# Shaping a minibinder for the small subunit of exodeoxyribonuclease 7

Our target is the small subunit of exodeoxyribonuclease 7 from Alphaproteobacteria. The site is a helical surface, where nonpolar side chains run between acidic and basic ones, and facing it is a two-helix minibinder of 67 residues.

Here is the target: MAAADTLPPEIAELSFEDALKQLEQIVRKLESGEARLEEAIEDYERGALLRRHCERKLAEAKAKVERIVLGGDGRPAGLEPVDPE

And here is the starting binder: PTLLEKLDVLAKESDEVSKEVEEAAEKAFAGDREGAKLAAKLMREEIRYFYKFKQLLKELKALEASK

Backbone model:
């Protein structure tokens, strides 16, 4: 079963910090109440994508910590994608 | 409590808020202005959880570097 389609590349490539910055900007716009309904819907939908991206980064970090703590006798694996620093 | 346990609790709390955001957004899309305000407020709460997550990641890296 496919989950909802994966994130657009422009969001999936963002670091956690950059995604959080963009999410904060969207929330600030929504909090102002100045946007028309159509614009607010677009902002919310983009925010949902950014939130999903941040959640995936959290899950990746949790898996990494679990690997470090529980896999003390694990094998050297190939290089993994770097942290979102 | 371990760092892993802290991350697990944080992920569960963030997921709960995310569900509330979706419910509020459905009301906003139906034209309910109070739903739109609530959705924005809940998204702000979710951002606070993501800031806590960022802090825990820094603590993990600092701990690894100190060993």
């Amino acid at each position: 079963m496919a989950a909802a389609d994966t994130l657009p590349p422009e969001i999936a490539e963002l670091s956690f910090e950059d995604a959080l910055k963009q999410l904060e900007q969207i929330v600030r716009k929504l909090e102002s109440g100045e946007a028309r309904l159509e614009e607010a819907i677009e902002d919310y939908e983009r925010g949902a994508l950014l939130r999903r991206h941040c959640e995936r980064k959290l899950a990746e970090a949790k898996a990494k910590v679990e690997r470090i703590v529980l896999g003390g006798d694990g094998r050297p694996a190939g290089l993994e994608p770097v942290d979102p620093e | 409590p371990t760092l892993l346990e802290k991350l697990d609790v944080l992920a569960k709390e963030s997921d709960e808020v995310s569900k509330e955001v979706e419910e509020a957004a459905e009301k906003a899309f139906a034209g309910d202005r109070e739903g739109a305000k609530l959705a924005a407020k809940l998204m702000r709460e979710e951002i606070r959880y993501f800031y806590k997550f960022k802090q825990l990641l820094k603590e993990l890296k600092a701990l690894e570097a100190s060993k």

Every structure and binding effect we discuss is computed, not measured. Each variant makes one or two replacements in the binder and is compared with the running best, initially the starting design. Replacements carry forward only when the prediction improves.

## Along the binder's second helix

We begin with Lys54→Gln, at a lysine that forms a salt bridge with target Glu17. If this replacement is introduced, binding is predicted to stay about the same. The glutamine hydrogen-bonds to target Glu17 and rests against Phe16, which may make up for the lost charge pair.

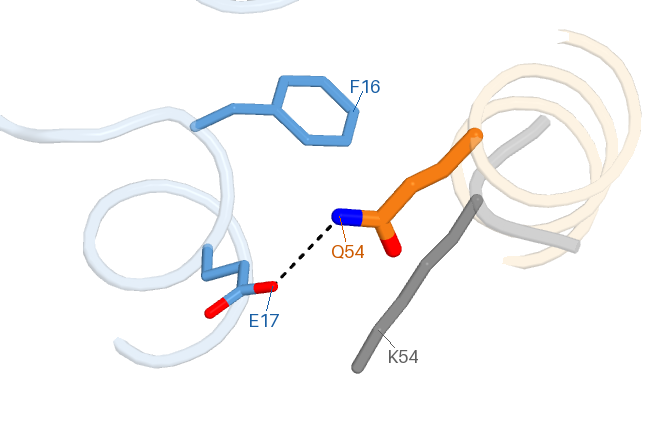
Lys54→Gln beside target Phe16 and Glu17, with the old side chain gray, the new one orange and target residues blue. Here and below, any dashes link polar atoms that lie close in one sampled model; the text follows the consensus of the predictions, so the two can differ.

Next is Leu60→Pro, where the leucine lies against target Val65. As a result of this replacement, modelled affinity roughly holds. Proline makes no lasting target contact and usually strains a helix, so this leucine apparently contributes little in the starting design.

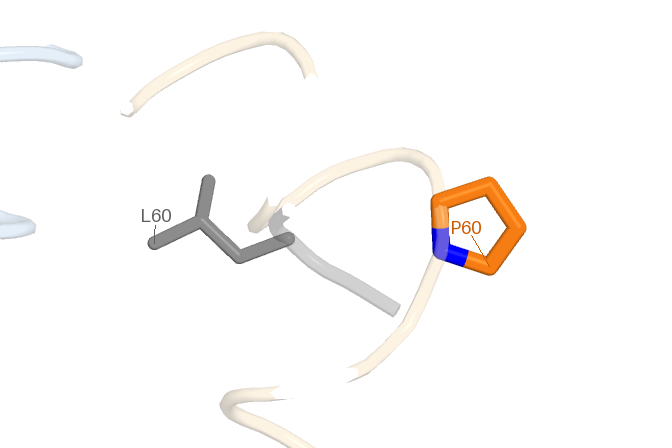
Leu60→Pro, with the old binder laid onto the new pose and no target residue near enough to draw.

Now take Met43→Asn. The methionine reaches target Val27, Leu30, Gly47 and Arg51. Predicted affinity for this variant goes down. Asparagine still touches target Val27 and hydrogen-bonds to Arg51, but a short, polar amide probably suits this largely nonpolar patch poorly.

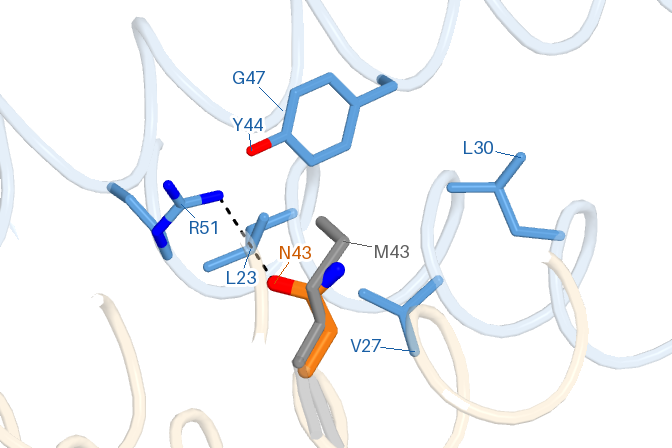
Met43→Asn among target Leu23, Val27, Leu30, Tyr44, Gly47 and Arg51.

## Around target Arg51 and out toward Val65

In Ala11→Val/Glu46→Asp, the alanine touches target Leu58, while the glutamate pairs with target Arg51 and sits near the like-charged Glu55. If both replacements are introduced, binding is expected to weaken. Valine adds contact with target Lys62, and aspartate keeps the salt bridge while avoiding the nearby negative charge. These contacts don't explain the loss, and we cannot assign it to either replacement.

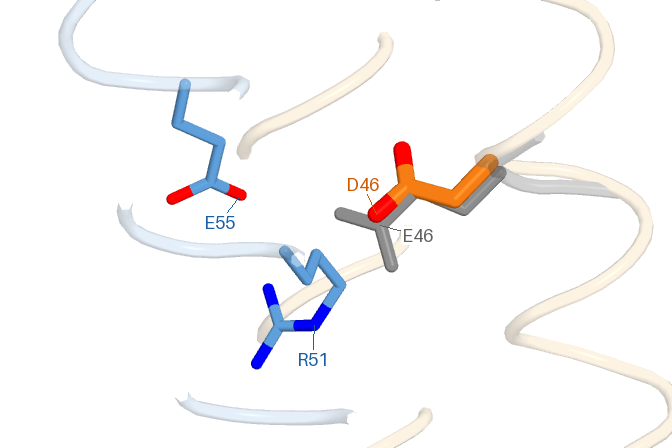
Glu46→Asp with target Arg51 and Glu55.

Ala25→Val enlarges a side chain that rests on target Tyr44. As a result, computed affinity is essentially unchanged. Valine meets the same ring, as do binder Ala39 and the backbone of binder Ala36, but these additions seem to be worth little.

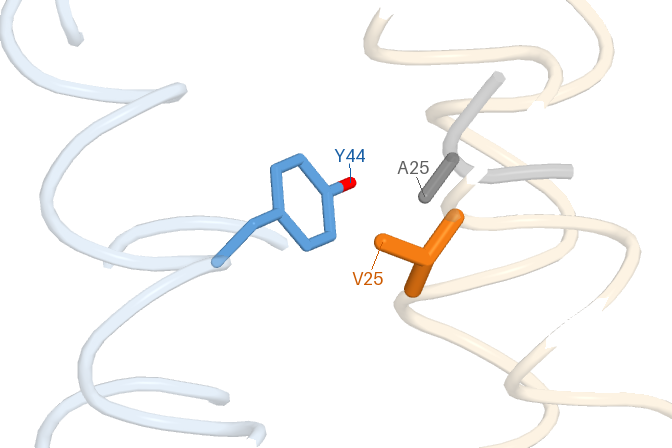
Ala25→Val next to target Tyr44.

Consider Glu46→Phe/Phe50→Tyr. The glutamate is the partner of target Arg51, and the original phenylalanine sits among target Phe16, Leu20, Leu23, Cys54 and Glu55. Predicted affinity for this variant falls. Binder Phe46 touches target Arg51 without a salt bridge, while binder Tyr50 hydrogen-bonds to the backbone of target Glu55 and loses Leu23. The cost could come from the missing charge, from a hydroxyl in a greasy pocket, or from both.

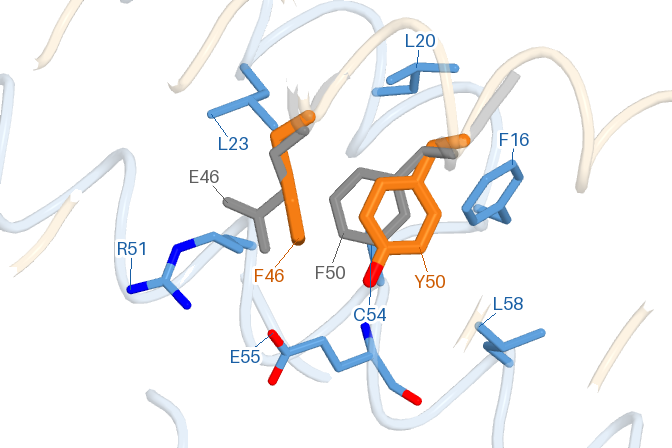
Glu46→Phe/Phe50→Tyr with target residues including Phe16, Leu20, Leu23, Arg51 and Glu55.

Near the binder's N terminus, Leu3→Pro replaces a leucine that touches target Val65. If proline goes in here, we expect binding to stay about level. It has no steady target partner, and binder Leu4 shifts onto target Leu70 while binder Leu7 and Ala11 pick up target Lys62. This end seems able to compensate by rearranging.

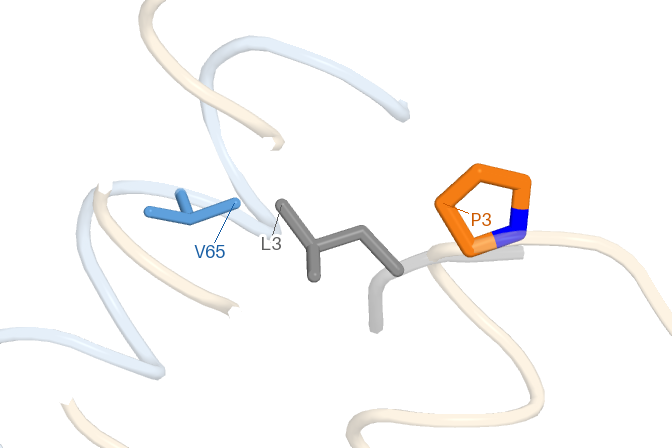
Leu3→Pro near target Val65.

Ala11→Val/Phe50→Val changes the alanine beside target Leu58 and the ring lodged among target Phe16, Leu20, Leu23, Cys54 and Glu55. As a result, predicted affinity decreases sharply. No reliable bound arrangement emerges, so we cannot read new contacts. Valine probably leaves much of the ring's pocket empty, although Ala11→Val, never tried alone, may share the blame.

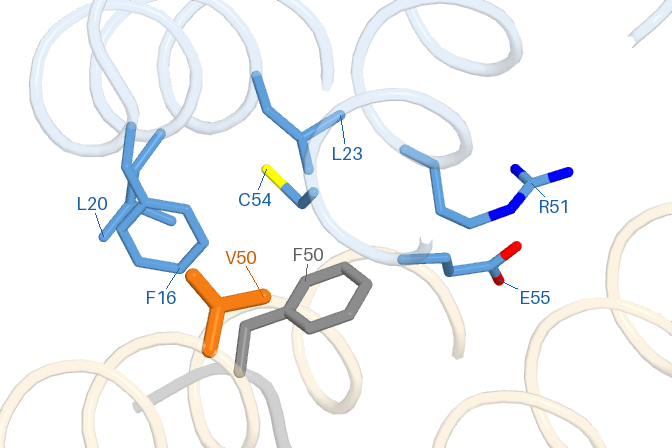
Phe50→Val with target Phe16, Leu20, Leu23, Arg51, Cys54 and Glu55.

Val21→Ile adds one carbon to a side chain lying against target Tyr44 and Arg51. Predicted affinity for this variant goes up, and it becomes the running best. Isoleucine keeps both partners, and binder Leu7 gains contact with target Lys62. A plausible reading is that the longer side chain fits more snugly against the tyrosine ring and the arginine's hydrocarbon stem.

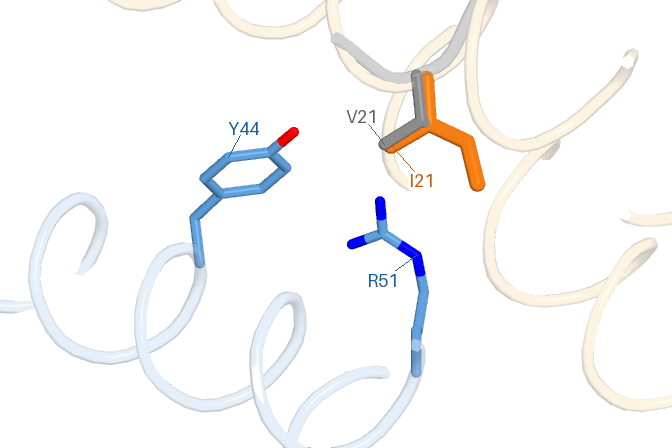
Val21→Ile against target Tyr44 and Arg51.

## The central patch and its charged borders

With binder Ile21 in place, we turn to Ile47→Arg/Lys54→His. Binder Ile47 covers target Leu20, Leu23, Glu24 and Val27, and the lysine leans on target Glu17. If this pair is introduced, binding is predicted to weaken greatly. Arginine forms a salt bridge with target Glu24 and a hydrogen bond to the Leu20 backbone but loses Val27, while histidine touches target Phe16. Placing a charge in a nonpolar patch is the likely cost, though the histidine's share is unknown.

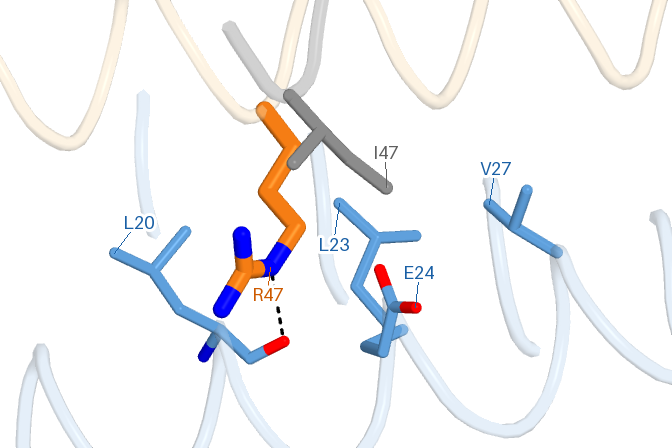
Ile47→Arg among target Leu20, Leu23, Glu24 and Val27.

One helical turn along is Tyr51→His. In the running best, the tyrosine touches target Leu20 and Glu24 and hydrogen-bonds to the latter. With this replacement, modelled affinity holds about steady. Histidine keeps both the leucine contact and the hydrogen bond, so the smaller ring appears to do much the same job.

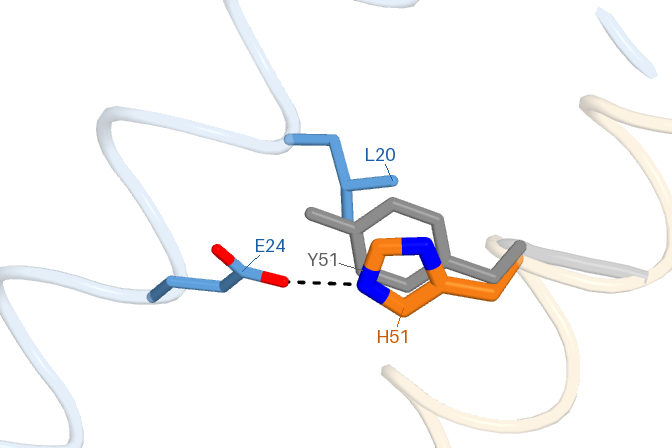
Tyr51→His beside target Leu20 and Glu24.

What about Glu46→Arg? It reverses a charge that pairs with target Arg51 and lies close to target Glu55. Predicted affinity for this variant drops steeply. The new arginine does pair with target Glu55, but it also lies against the positive Arg51. Meanwhile, binder Ile21 loses target Arg51, and binder Met43 loses target Leu30. We can infer that complementing the target's arginine matters more here than complementing its glutamate.

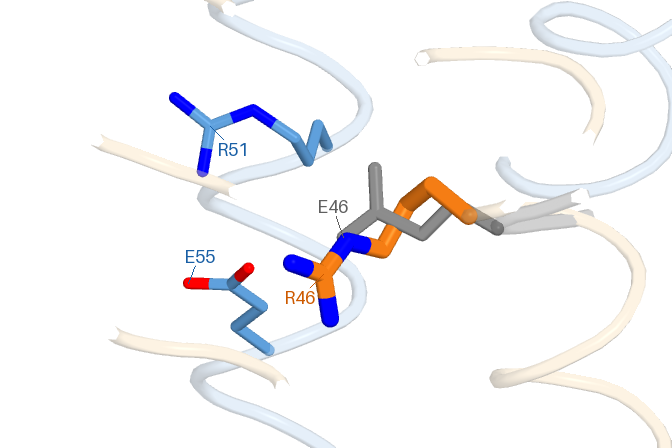
Glu46→Arg with target Arg51 and Glu55.

In Glu22→Asp/Met43→Ala, the glutamate only grazes target Tyr44 and Arg51, while the methionine now contacts target Val27, Leu30 and Tyr44. If both are introduced, binding is expected to remain much the same. Alanine retains only target Val27, and aspartate forms salt bridges with target Arg51 and Arg52. Those bridges may offset lost packing, or alanine may simply be easier to accommodate than the earlier asparagine.

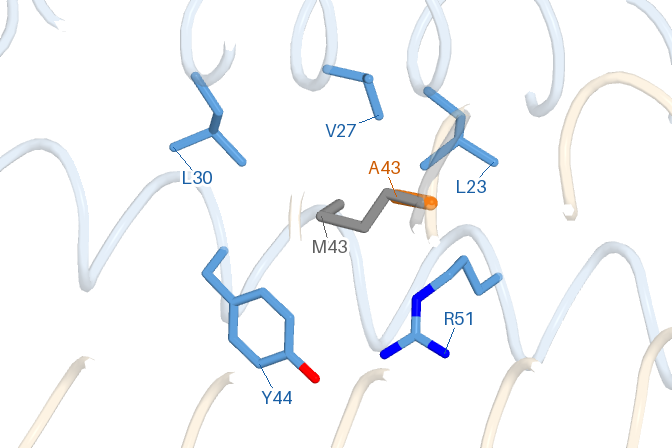
Met43→Ala with target Leu23, Val27, Leu30, Tyr44 and Arg51.

Leu57→Lys puts a charge where leucine just brushes target Ala61. As a result, predicted affinity increases, and this variant takes over as the running best. Binder Lys57 forms a salt bridge with target Glu17, and binder Met43 regains target Arg51. The gain probably comes from trading an underused nonpolar side chain for one that reaches an opposite charge.

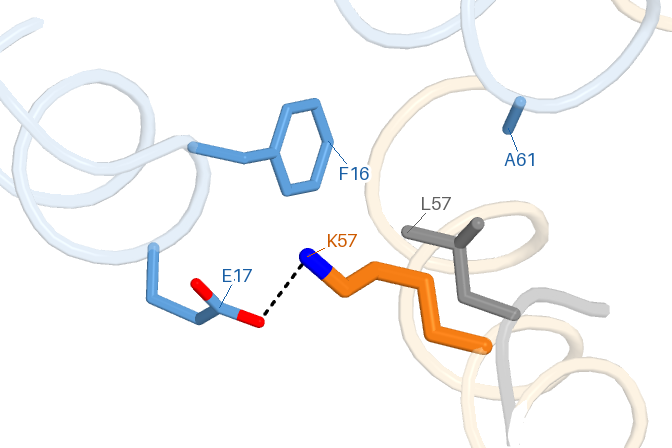
Leu57→Lys near target Phe16, Glu17 and Ala61.

## Along the target helix from Glu55 to Val69

Our binder now carries Ile21 and Lys57. In Phe53→Leu/Glu64→Tyr, the phenylalanine spans the target's Phe16, Lys57, Leu58 and Ala61, and the glutamate pairs with target Lys64. Computed affinity for this variant goes far down. Leucine keeps only target Leu58, and tyrosine exchanges the salt bridge for contact with target Ile68 and Val69. Binder Leu3, Leu4 and Leu7 all let go of target Val65. Lost aromatic packing and the lost charge pair could each contribute.

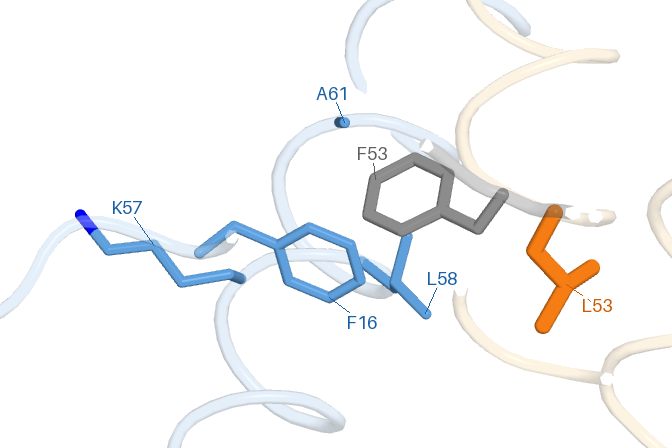
Phe53→Leu among target Phe16, Lys57, Leu58 and Ala61.

Leu3→Trp returns us to the N-terminal leucine on target Val65. If tryptophan is introduced, binding is predicted to weaken. The ring hardly reaches that valine, while binder Leu60 loses target Lys64 and binder Leu63 loses target Ile68. Since proline is tolerated here in the starting design, bulk disturbing the neighbors seems a better explanation than the missing leucine.

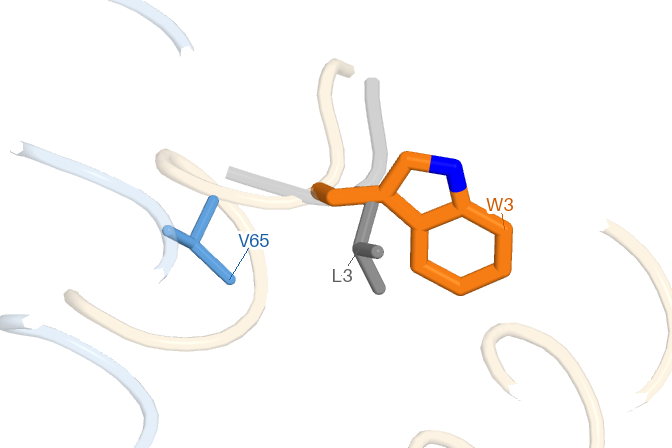
Leu3→Trp near target Val65.

Across on the second helix we have Leu60→Phe, where the leucine now touches target Ala61, Lys64 and Val65. As a result of this replacement, modelled affinity decreases. The ring lies on target Val65 and Ile68, and farther away binder Arg44 loses its salt bridge to target Glu24. Given the earlier tolerance of proline, the larger ring may be nudging the helix out of position.

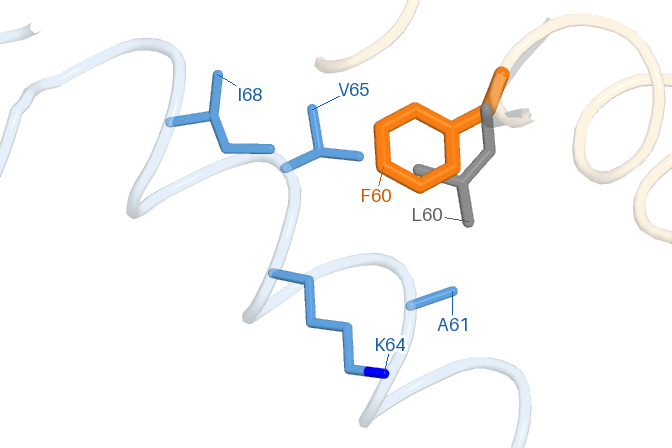
Leu60→Phe with target Ala61, Lys64, Val65 and Ile68.

Ala25→Met/Leu63→Ile changes an alanine that now only skims target Tyr44 and a leucine resting on target Ile68. Predicted affinity for this variant declines. Methionine settles against the tyrosine, while isoleucine contacts target Val82 in place of Ile68. That shift may be costly, or methionine may be too long for its spot, and we cannot separate the two.

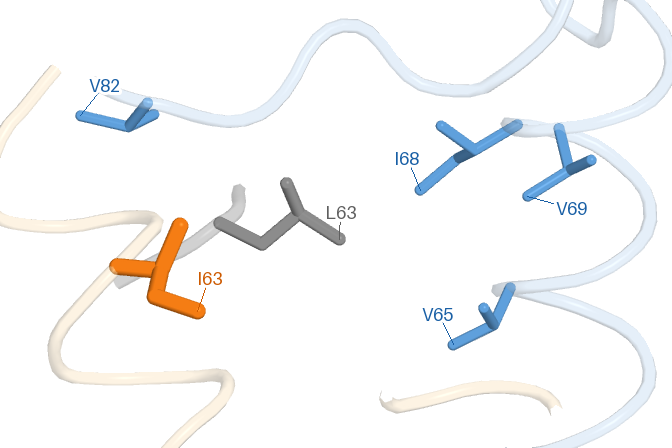
Leu63→Ile with target Val65, Ile68, Val69 and Val82.

In Ser14→Val/Lys67→Gln, the serine makes only glancing contact with target Glu55 and Leu58, and the terminal lysine has no steady target partner. If both are introduced, binding is predicted to improve, making this the running best. Valine sits against target Glu55 and Leu58, glutamine touches target Ile68, and binder Asp15 is no longer close to the like-charged target Glu55. Added packing and reduced repulsion may both help, but neither replacement can take the credit alone.

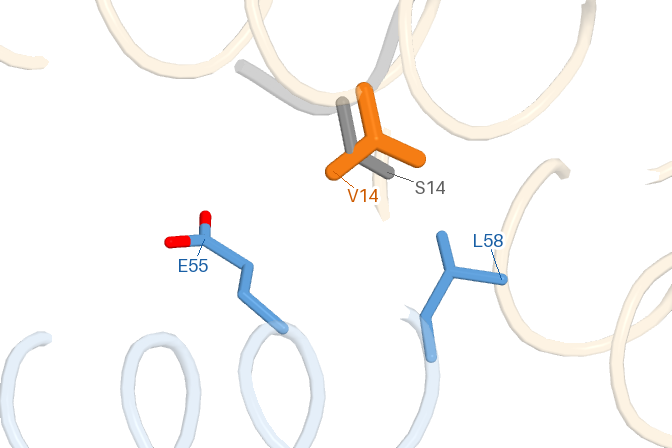
Ser14→Val beside target Glu55 and Leu58.

## The interface as a whole

The best design overall carries Ser14→Val/Val21→Ile/Leu57→Lys/Lys67→Gln. It is predicted to bind far better than the start, and its interface is modelled with confidence.

Here is its sequence: PTLLEKLDVLAKEVDEVSKEIEEAAEKAFAGDREGAKLAAKLMREEIRYFYKFKQLKKELKALEASQ

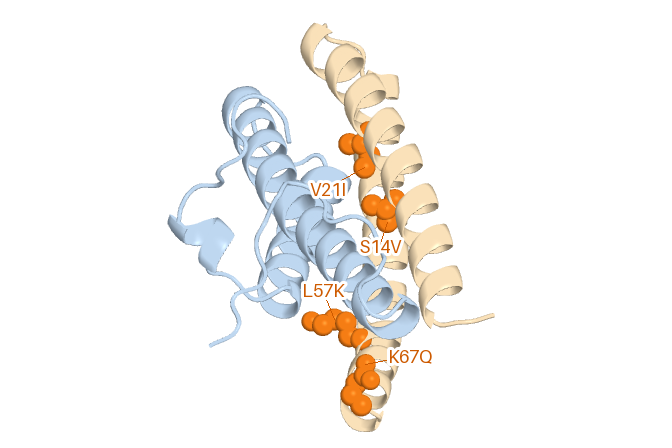
The final complex, with the target pale blue, the binder pale orange and side chains that differ from the start as orange spheres.

So what does this target want? The predictions favor a nonpolar center on the binder's second helix, with Ile47 and the aromatic Phe50 and Phe53 covering target Phe16, Leu20, Leu23, Val27 and Leu58, and a nonpolar residue at binder position 43. On the first helix, they favor isoleucine at 21 against target Arg51, and valine at 14, at least alongside glutamine at the binder's C terminus.

Around that center, they favor matched charges, with binder Glu46 facing target Arg51 and binder Lys57 facing target Glu17. Binder positions 51 and 54 accept the alternatives that keep a polar link to their target glutamates.

The predictions argue against arginine at binder position 46, asparagine at 43, and bulky aromatics at 3 or 60. With less certainty, because those replacements come in pairs, they also argue against a charge at 47 and smaller side chains at 50 or 53. On this surface, a new polar contact looks most useful when it leaves the central packing intact.